# Nanobody edits at the interface with an ester cyclase

The target is an ester cyclase from a Gammaproteobacteria bacterium.

Target sequence: MYKSARPSLCRALLAAAWMLGMTATASAAEHRLEIARSYFEALHAGQWDRVRALTGPAFRFSDPTAEGHETVITRADDLETFLDYMQANRPDGDAEALVEDGFASGRHVTLLVRYRGRLDGEALGTEGGPRGFDVPGVTILTVVDGKVVHHLDYVDYETLQRQLSDPAAGSDPVP

Starting nanobody, numbered sequentially rather than by an antibody scheme: EVQLVESGGGVVQPGGSLRLSCVASRIPYPIIVMAWYRQTPGNQRDWLATILILGATNYADSVKGRFTVSRDNAKNTVYLQMNSLRPEDTALYYCRDNWTGYWGQGTLVTVSS

This is the structural model for those sequences.
């Protein structure tokens, strides 16, 4: 005598549909994270054509942590203006921007990043060798149809100035 | 393309004052690390003063107390106020964006009786 296979089969089909939905969502999030990481790395490597290929229409940039610091770029309303600023602001010495972690939530990707580099001590008016900096940051990217359309930065400019002002502080990691 | 342009140099008597300006050609221009240097004939450029992104300053011992670096962010301008000038301050004065490595063209200061 057949037990009702219909309830068991129905529950299995519903569980499979739920798992397929979760898998598809995770794959889409992983794809947006890959786009965001690729954009960030290309941008800070000065690979402008790759950046253009990874960005979409109506691209904009903002940095709320730069508000009140007129010496820092607070916004750009199009990609080419932003790339022009990025090129003009490239440091002269060894410098790198690293993605330390990241996660996607919907179309938004949060990257936990680190900016580190060195400037000559003479260039900063300090005795001794190069002055280092190592500053954490957060970059939030909006990814639509596989393209970055909004770039939002948060940078710890106070820690950057402290590290550049004081040789002992400039070598210490910032939590 | 960004250009840094110094101005305000000239001839002044010992004990006098001058104010130098360094203006970036493109606005807005990020000012993260800006510095002043001077050079006499046959010598390397000597660092004088630095101003950082949030306004912290540092000075060479030879000018500390006599020179003051400042900025006007609305004008993308960095200043060097030079007081109590001496004949040994005679030099070509340069600003430099020490973050990007760009140099200005220089402005001449002559301290002579």
């Amino acid at each position: 005598m057949y037990k009702s296979a219909r309830p068991s089969l129905c529950r299995a089909l519903l569980a499979a549909a739920w798992m397929l939905g979760m898998t598809a969502t995770a794959s889409a999030a992983e794809h947006r994270l890959e786009i965001a990481r690729s954009y960030f790395e290309a941008l800070h490597a000065g690979q402008w054509d790759r950046v253009r290929a990874l960005t979409g229409p109506a691209f904009r940039f903002s940095d709320p942590t730069a508000e009140g610091h007129e010496t820092v770029i607070t916004r750009a309303d199009d990609l080419e203006t932003f790339l022009d600023y990025m090129q003009a602001n490239r440091p002269d010495g060894d410098a790198e921007a690293l993605v330390e972690d990241g996660f996607a939530s919907g179309r938004h990707v949060t990257l936990l990043v680190r900016y580190r580099g060195r400037l000559d001590g003479e260039a900063l008016g300090t005795e001794g060798g190069p002055r280092g900096f190592d500053v954490p940051g957060v970059t939030i990217l909006t990814v639509v149809d596989g393209k970055v359309v909004h770039h939002l930065d948060y940078v710890d400019y106070e820690t950057l100035q402290r590290q550049l002002s004081d040789p002992a502080a400039g070598s210490d990691p910032v939590p | 393309e960004v250009q840094l342009v110094e101005s305000g140099g000239g001839v002044v008597q010992p004990g006098g004052s001058l104010r130098l300006s360094c203006v970036a050609s493109r606005i807005p221009y990020p000012i993260i690390v800006m510095a002043w240097y001077r050079q006499t004939p046959g010598n390397q450029r000597d660092w004088l003063a630095t101003i950082l992104i949030l306004g912290a300053t540092n000075y060479a011992d030879s000018v500390k107390g006599r020179f003051t670096v400042s900025r006007d962010n609305a004008k993308n301008t960095v200043y060097l106020q030079m007081n109590s000038l001496r004949p040994e301050d005679t030099a070509l004065y340069y600003c430099r964006d020490n973050w990007t490595g760009y140099w200005g063209q220089g402005t001449l200061v002559t301290v002579s009786s």

All structures and binding outcomes below came from computation, and none was measured.

## CDR1 and CDR2

The first variant was R26->E/L52->D. Binder R26 had formed a salt bridge with target D84, and binder L52 had rested against target Q161, L164 and S165. The variant was predicted to be strongly affinity-reducing. The nanobody adopted a different pose, with E26 lacking a steady partner and D52 hydrogen-bonded to target T110, beside I140. Acidic side chains probably suited neither D84 nor the nonpolar L164.

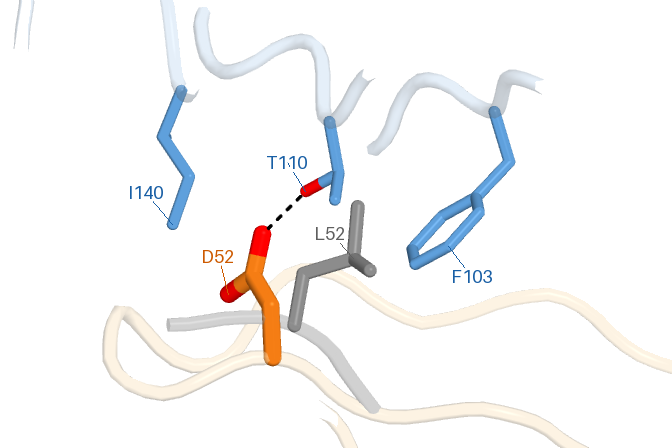
L52->D near target F103, T110 and I140, with the old binder laid onto the new pose (old side chain gray, new orange, target blue). In every panel, a dashed line is a polar contact in that particular model; the text follows the consensus of the predictions, so the two can differ.

R26->D/V33->L/T50->F/L52->T changed the same positions along with V33 and T50, both of which had touched target L124. Against this target, the combination was computed to be highly unfavorable. No reliable pose emerged. Crowding around L124 or the lost salt bridge might have contributed, but the edits could not be separated.

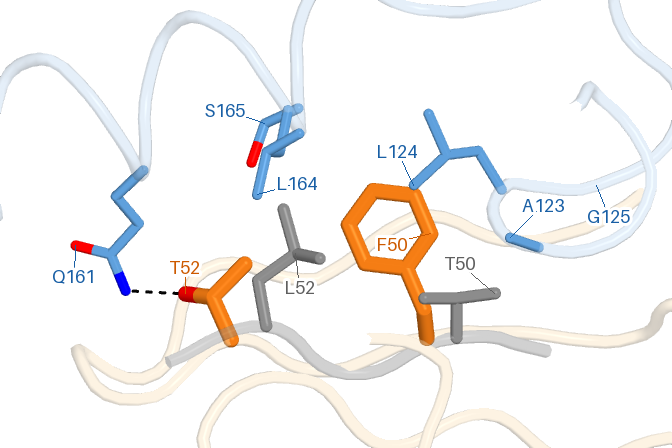
L52->T and T50->F near target L124, Q161, L164 and S165.

## CDR3 and the surface around target L124

W99->R/G101->D altered CDR3. Binder W99 had nestled among target N89, P91, L119 and F133 and hydrogen-bonded to the backbones of N89 and D92, while G101 had only grazed D92. The pair appeared severely detrimental to predicted binding, and the model could not place the nanobody with confidence. Arginine was probably a poor substitute for a broad ring in this largely nonpolar site, and D101 may have repelled D92.

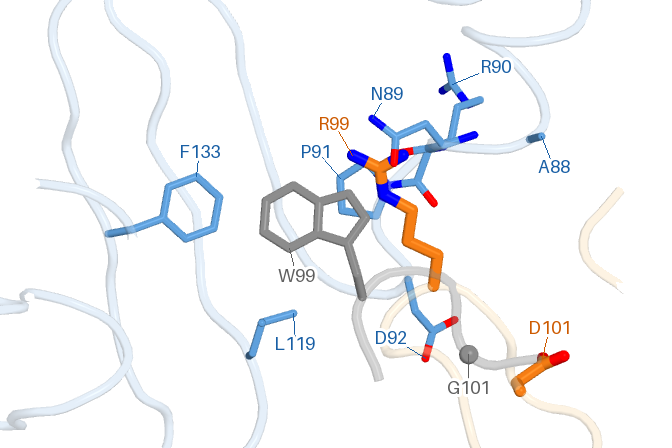
W99->R and G101->D laid onto the earlier pose, near target N89, P91, D92, L119 and F133.

In I32->H/T50->D, binder I32 had made marginal contact with target N89, and T50 had lain against target L124. This variant was a large predicted loss for binding and had no dependable pose. Burying a carboxylate against leucine is costly, which offered one plausible explanation.

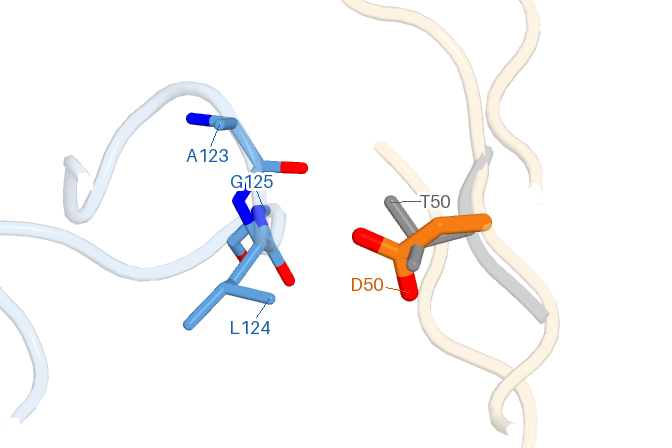
T50->D laid onto the earlier pose, near target A123, L124 and G125.

R26->P/A35->F replaced the binder's salt-bridge partner for target D84 and an alanine that had just reached target A123. The modelled effect on binding was strongly detrimental, and the pose became uncertain. Proline may have constrained CDR1, or phenylalanine may have needed more room than the alanine site offered.

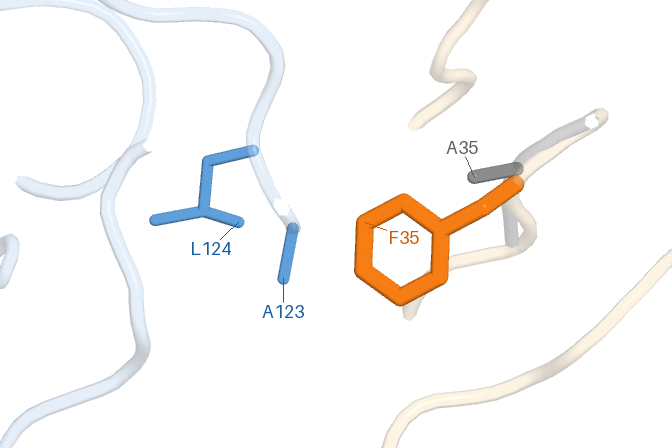
A35->F laid onto the earlier pose, near target A123 and L124.

Next came N58->R/Y102->D. Binder N58 had hydrogen-bonded to the backbone of target G125, and Y102 had brushed target A88. Following these edits, predicted binding was essentially unaltered, and the starting design remained the running best. R58 lay near the like charge of target R131, and D102 found no stable contact. Binder N73 gained a hydrogen bond to the backbone of target E70, while binder I31 stopped packing against target T71. These changes may have offset one another.

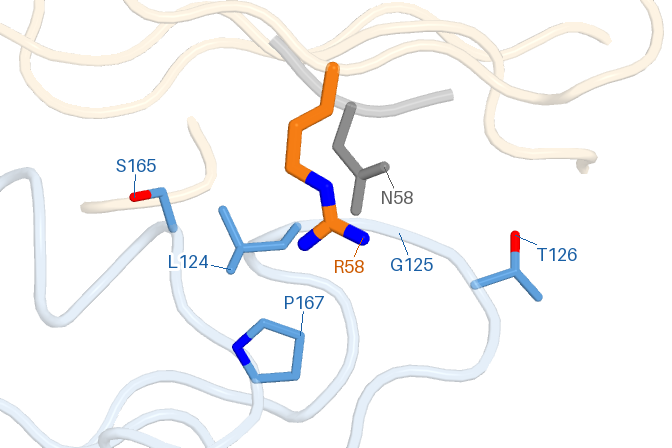
N58->R near target L124, G125 and T126.

## The CDR2 tip and its neighboring loops

L54->H/G101->N changed a leucine that had touched target H69, Y157, E158 and Q161, and the glycine near target D92. The variant was classed as affinity-enhancing in the prediction and became the running best. H54 kept the Y157 contact and the backbone hydrogen bond to Q161, and added a hydrogen bond to the backbone of target T65. N101 had no consistent partner.

The pose also shifted. Binder I27 and Y29 met target Y85, and binder P30 moved from target N89 to A66, while binder I31 left target T71. The gain may have reflected this reseating as much as any single bond.

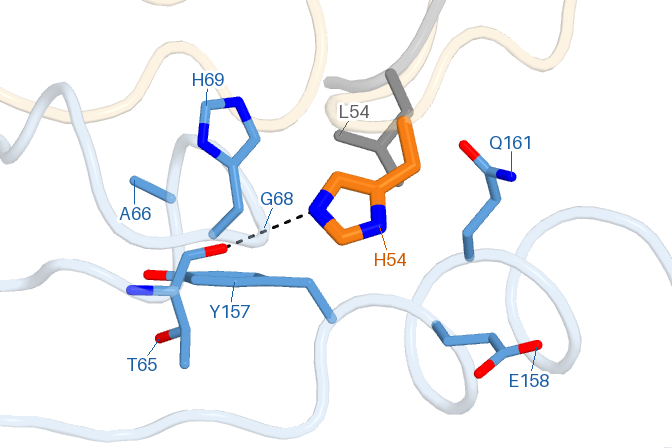
L54->H near target T65, H69, Y157, E158 and Q161.

I27->L/G55->T was made on that new background, where binder I27 lay against target Y85 and the G55 backbone hydrogen-bonded to target Q161. The predicted result was very unfavorable, with no convincing pose. Glycine adopts backbone angles that are difficult for a branched residue, so threonine may have distorted the CDR2 turn, although L27 could also have been responsible.

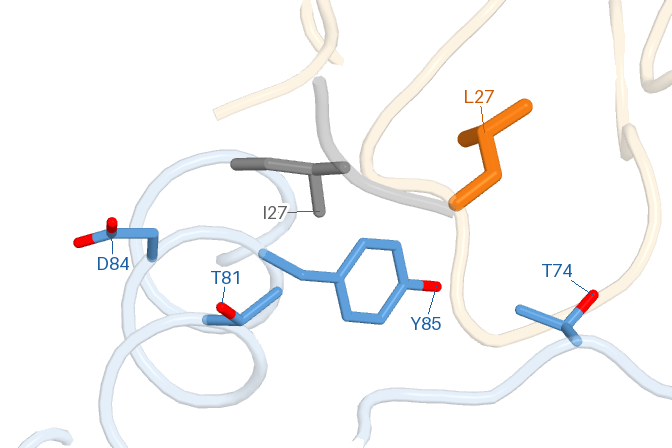
I27->L laid onto the earlier pose, near target T74, T81, D84 and Y85.

G55->D/N98->L changed the same glycine together with N98, which had touched target A123 and hydrogen-bonded to its backbone. In the model, the edits appeared highly detrimental to binding. D55 had no lasting target contact, and L98 touched A123 without the hydrogen bond. The pose moved, bringing binder W47 to A123 and binder P30 to target T71, but pulling I27 and Y29 off target Y85. The new contacts apparently did not make up for those lost.

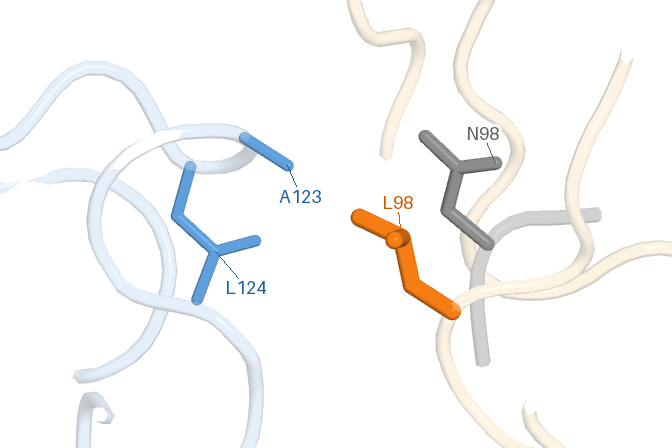
N98->L near target A123 and L124.

I27->N/I32->L replaced two binder isoleucines, which in the running best contacted target Y85 and Y157, respectively. The pair was a major computed loss for binding and left the pose unresolved. Asparagine offered less nonpolar surface to Y85, and leucine's different branching may have disturbed the fit of CDR1.

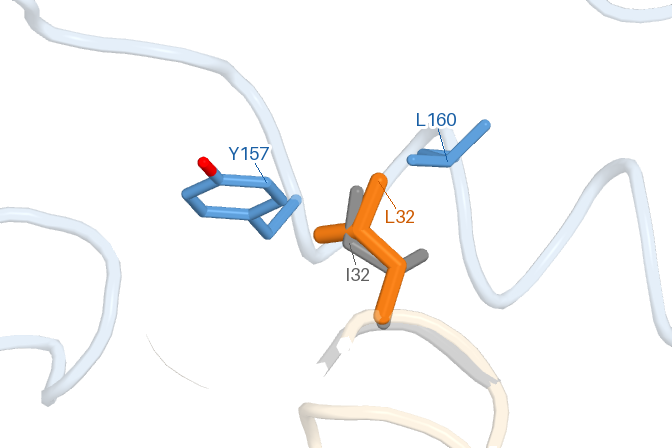
I32->L laid onto the earlier pose, near target Y157 and L160.

I32->Q/N98->F again changed the binder residues facing target Y157 and A123. The predicted effect on binding was sharply detrimental, and no trustworthy pose was found. Phenylalanine, like leucine before it, could not supply the side-chain hydrogen bonding of N98, while glutamine made a nonpolar position polar. Either might have explained the result.

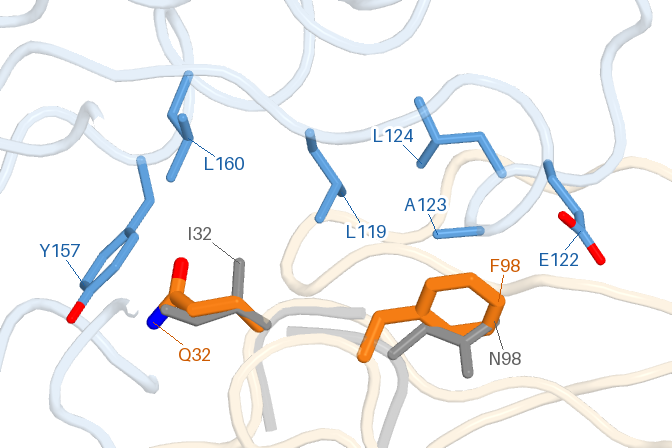
N98->F and I32->Q laid onto the earlier pose, near target A123, L124, Y157 and L160.

P28->I/Y29->S/V33->I/H54->L combined CDR1 edits with a reversion in CDR2. Binder P28 had skimmed target T74, R75, T81 and Y85, Y29 had touched Y85, and V33 had touched L124. H54 had contacted target T65, Y157 and Q161. Following the edits, predicted binding was enhanced, and this variant became the running best.

I28 and S29 both lay against target T74 and Y85, and I33 spanned target L124 and L164. L54 gave up the T65 bond but recovered packing against E158 and Q161. Binder I32 lost target Y157, and W99 lost a hydrogen bond to target N89. Fuller nonpolar contact was a plausible source of the gain, though no edit could be credited alone.

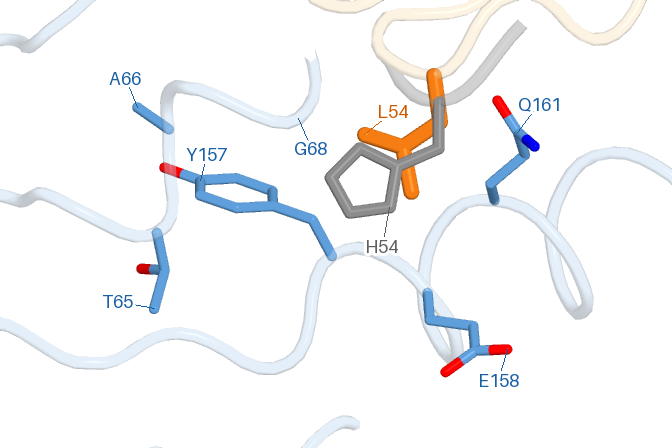
H54->L near target T65, Y157, E158 and Q161.

## CDR2 along the target's Q161 helix

L52->F/A56->V enlarged two binder residues. L52 had touched target Q161 and L164, and A56 had touched Q161 and hydrogen-bonded to it through its backbone. The variant was predicted to be affinity-neutral and was not carried forward. F52 additionally reached target S165, V56 kept the Q161 contacts, and binder P30 met target T74, but binder I33 lost L164. The extra bulk seemed to redistribute contact without improving the fit.

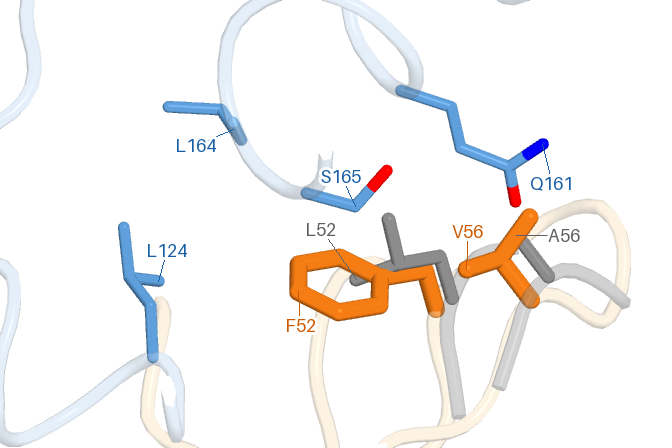
L52->F and A56->V near target L124, Q161, L164 and S165.

In L54->Q/N101->R, binder L54 had lain against target Y157, E158 and Q161, and N101 had by then formed a hydrogen bond with target D92. The computed result was no appreciable effect, so the running best stood. Q54 retained Y157 and the backbone bond to Q161 but lost E158, while R101 formed a salt bridge with D92. Binder Y102 gained target A88, and binder I28 lost target T74. An exposed salt bridge competes with water and may have added little.

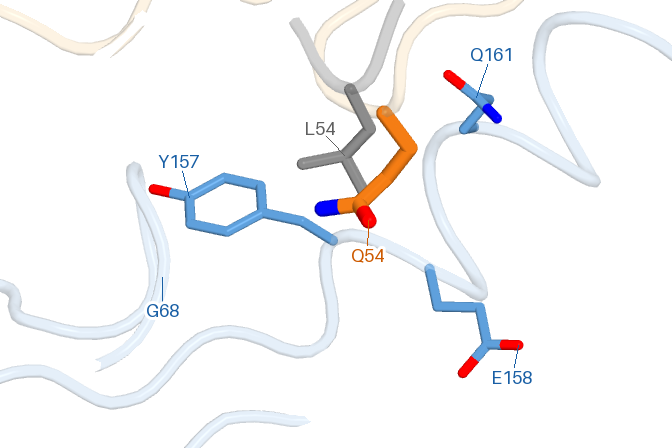
L54->Q near target Y157, E158 and Q161.

A56->Y/N101->G changed the binder alanine against target Q161 and the asparagine bonded to target D92. The pair appeared beneficial to predicted binding and became the running best. Y56 preserved the backbone hydrogen bond and extended across Q161 to target S165. G101 scarcely reached D92, but binder R96 regained its original salt bridge with that residue, and binder W47 met target T126. The ring may have covered more of the helix, while glycine may have left room for R96.

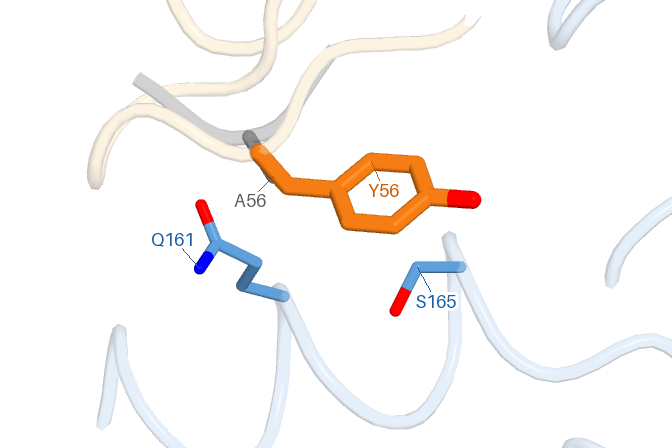
A56->Y near target Q161 and S165.

G55->I/Y56->F replaced two binder residues whose backbones had hydrogen-bonded to target Q161, with Y56 also covering S165. This was a large predicted loss for binding, without a credible pose. Removing the tyrosine hydroxyl was the milder chemical change, so strain at position 55 seemed the likelier cause, consistent with the threonine and aspartate variants.

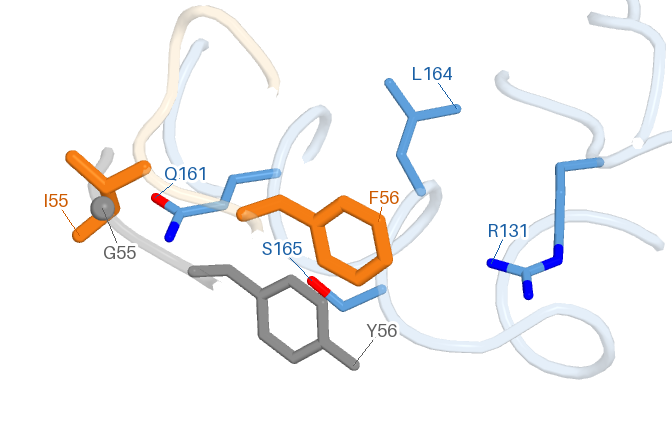
Y56->F and G55->I laid onto the earlier pose, near target Q161, L164 and S165.

## What the target wants from a binder

The best design overall carried the net edits P28->I/Y29->S/V33->I/A56->Y. It was predicted to bind far better than the start, with a confidently modelled interface.

Final sequence: EVQLVESGGGVVQPGGSLRLSCVASRIISPIIIMAWYRQTPGNQRDWLATILILGYTNYADSVKGRFTVSRDNAKNTVYLQMNSLRPEDTALYYCRDNWTGYWGQGTLVTVSS

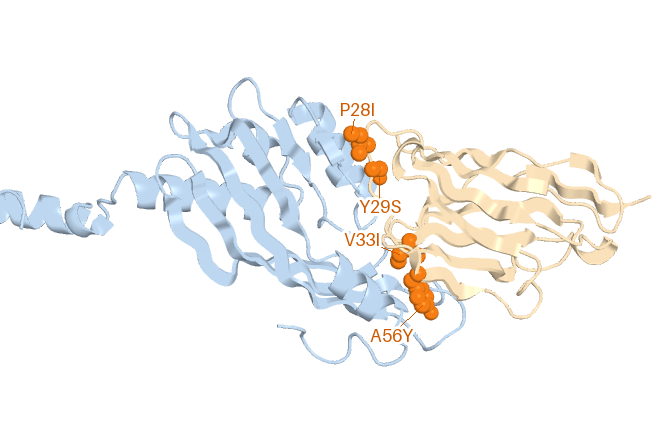
The final complex, with the target pale blue, the binder pale orange and side chains that differ from the start as orange spheres.

The predictions favored a CDR2 that gripped target Q161 through the backbones of binder residues 54, 55 and 56. Glycine was preferred at 55, with a nonpolar residue at 52, I53 against target Y157, and tyrosine at 56 in the best design. Position 54 was more permissive, accommodating leucine, histidine or glutamine. Binder I33 linked target L124 and L164. In CDR3, the favored arrangement placed W99 among target P91, L119 and F133, N98 at the backbone of target A123, and R96 against target D92.

The predictions argued against acidic residues at binder positions 50 and 52, extra bulk at 35 and 50, and replacement of I27, I32, G55, N98 or W99. Each caution came from variants with several edits, so individual blame remained uncertain. Binder R26 was likewise best left alone, although its salt bridge was absent from the final model.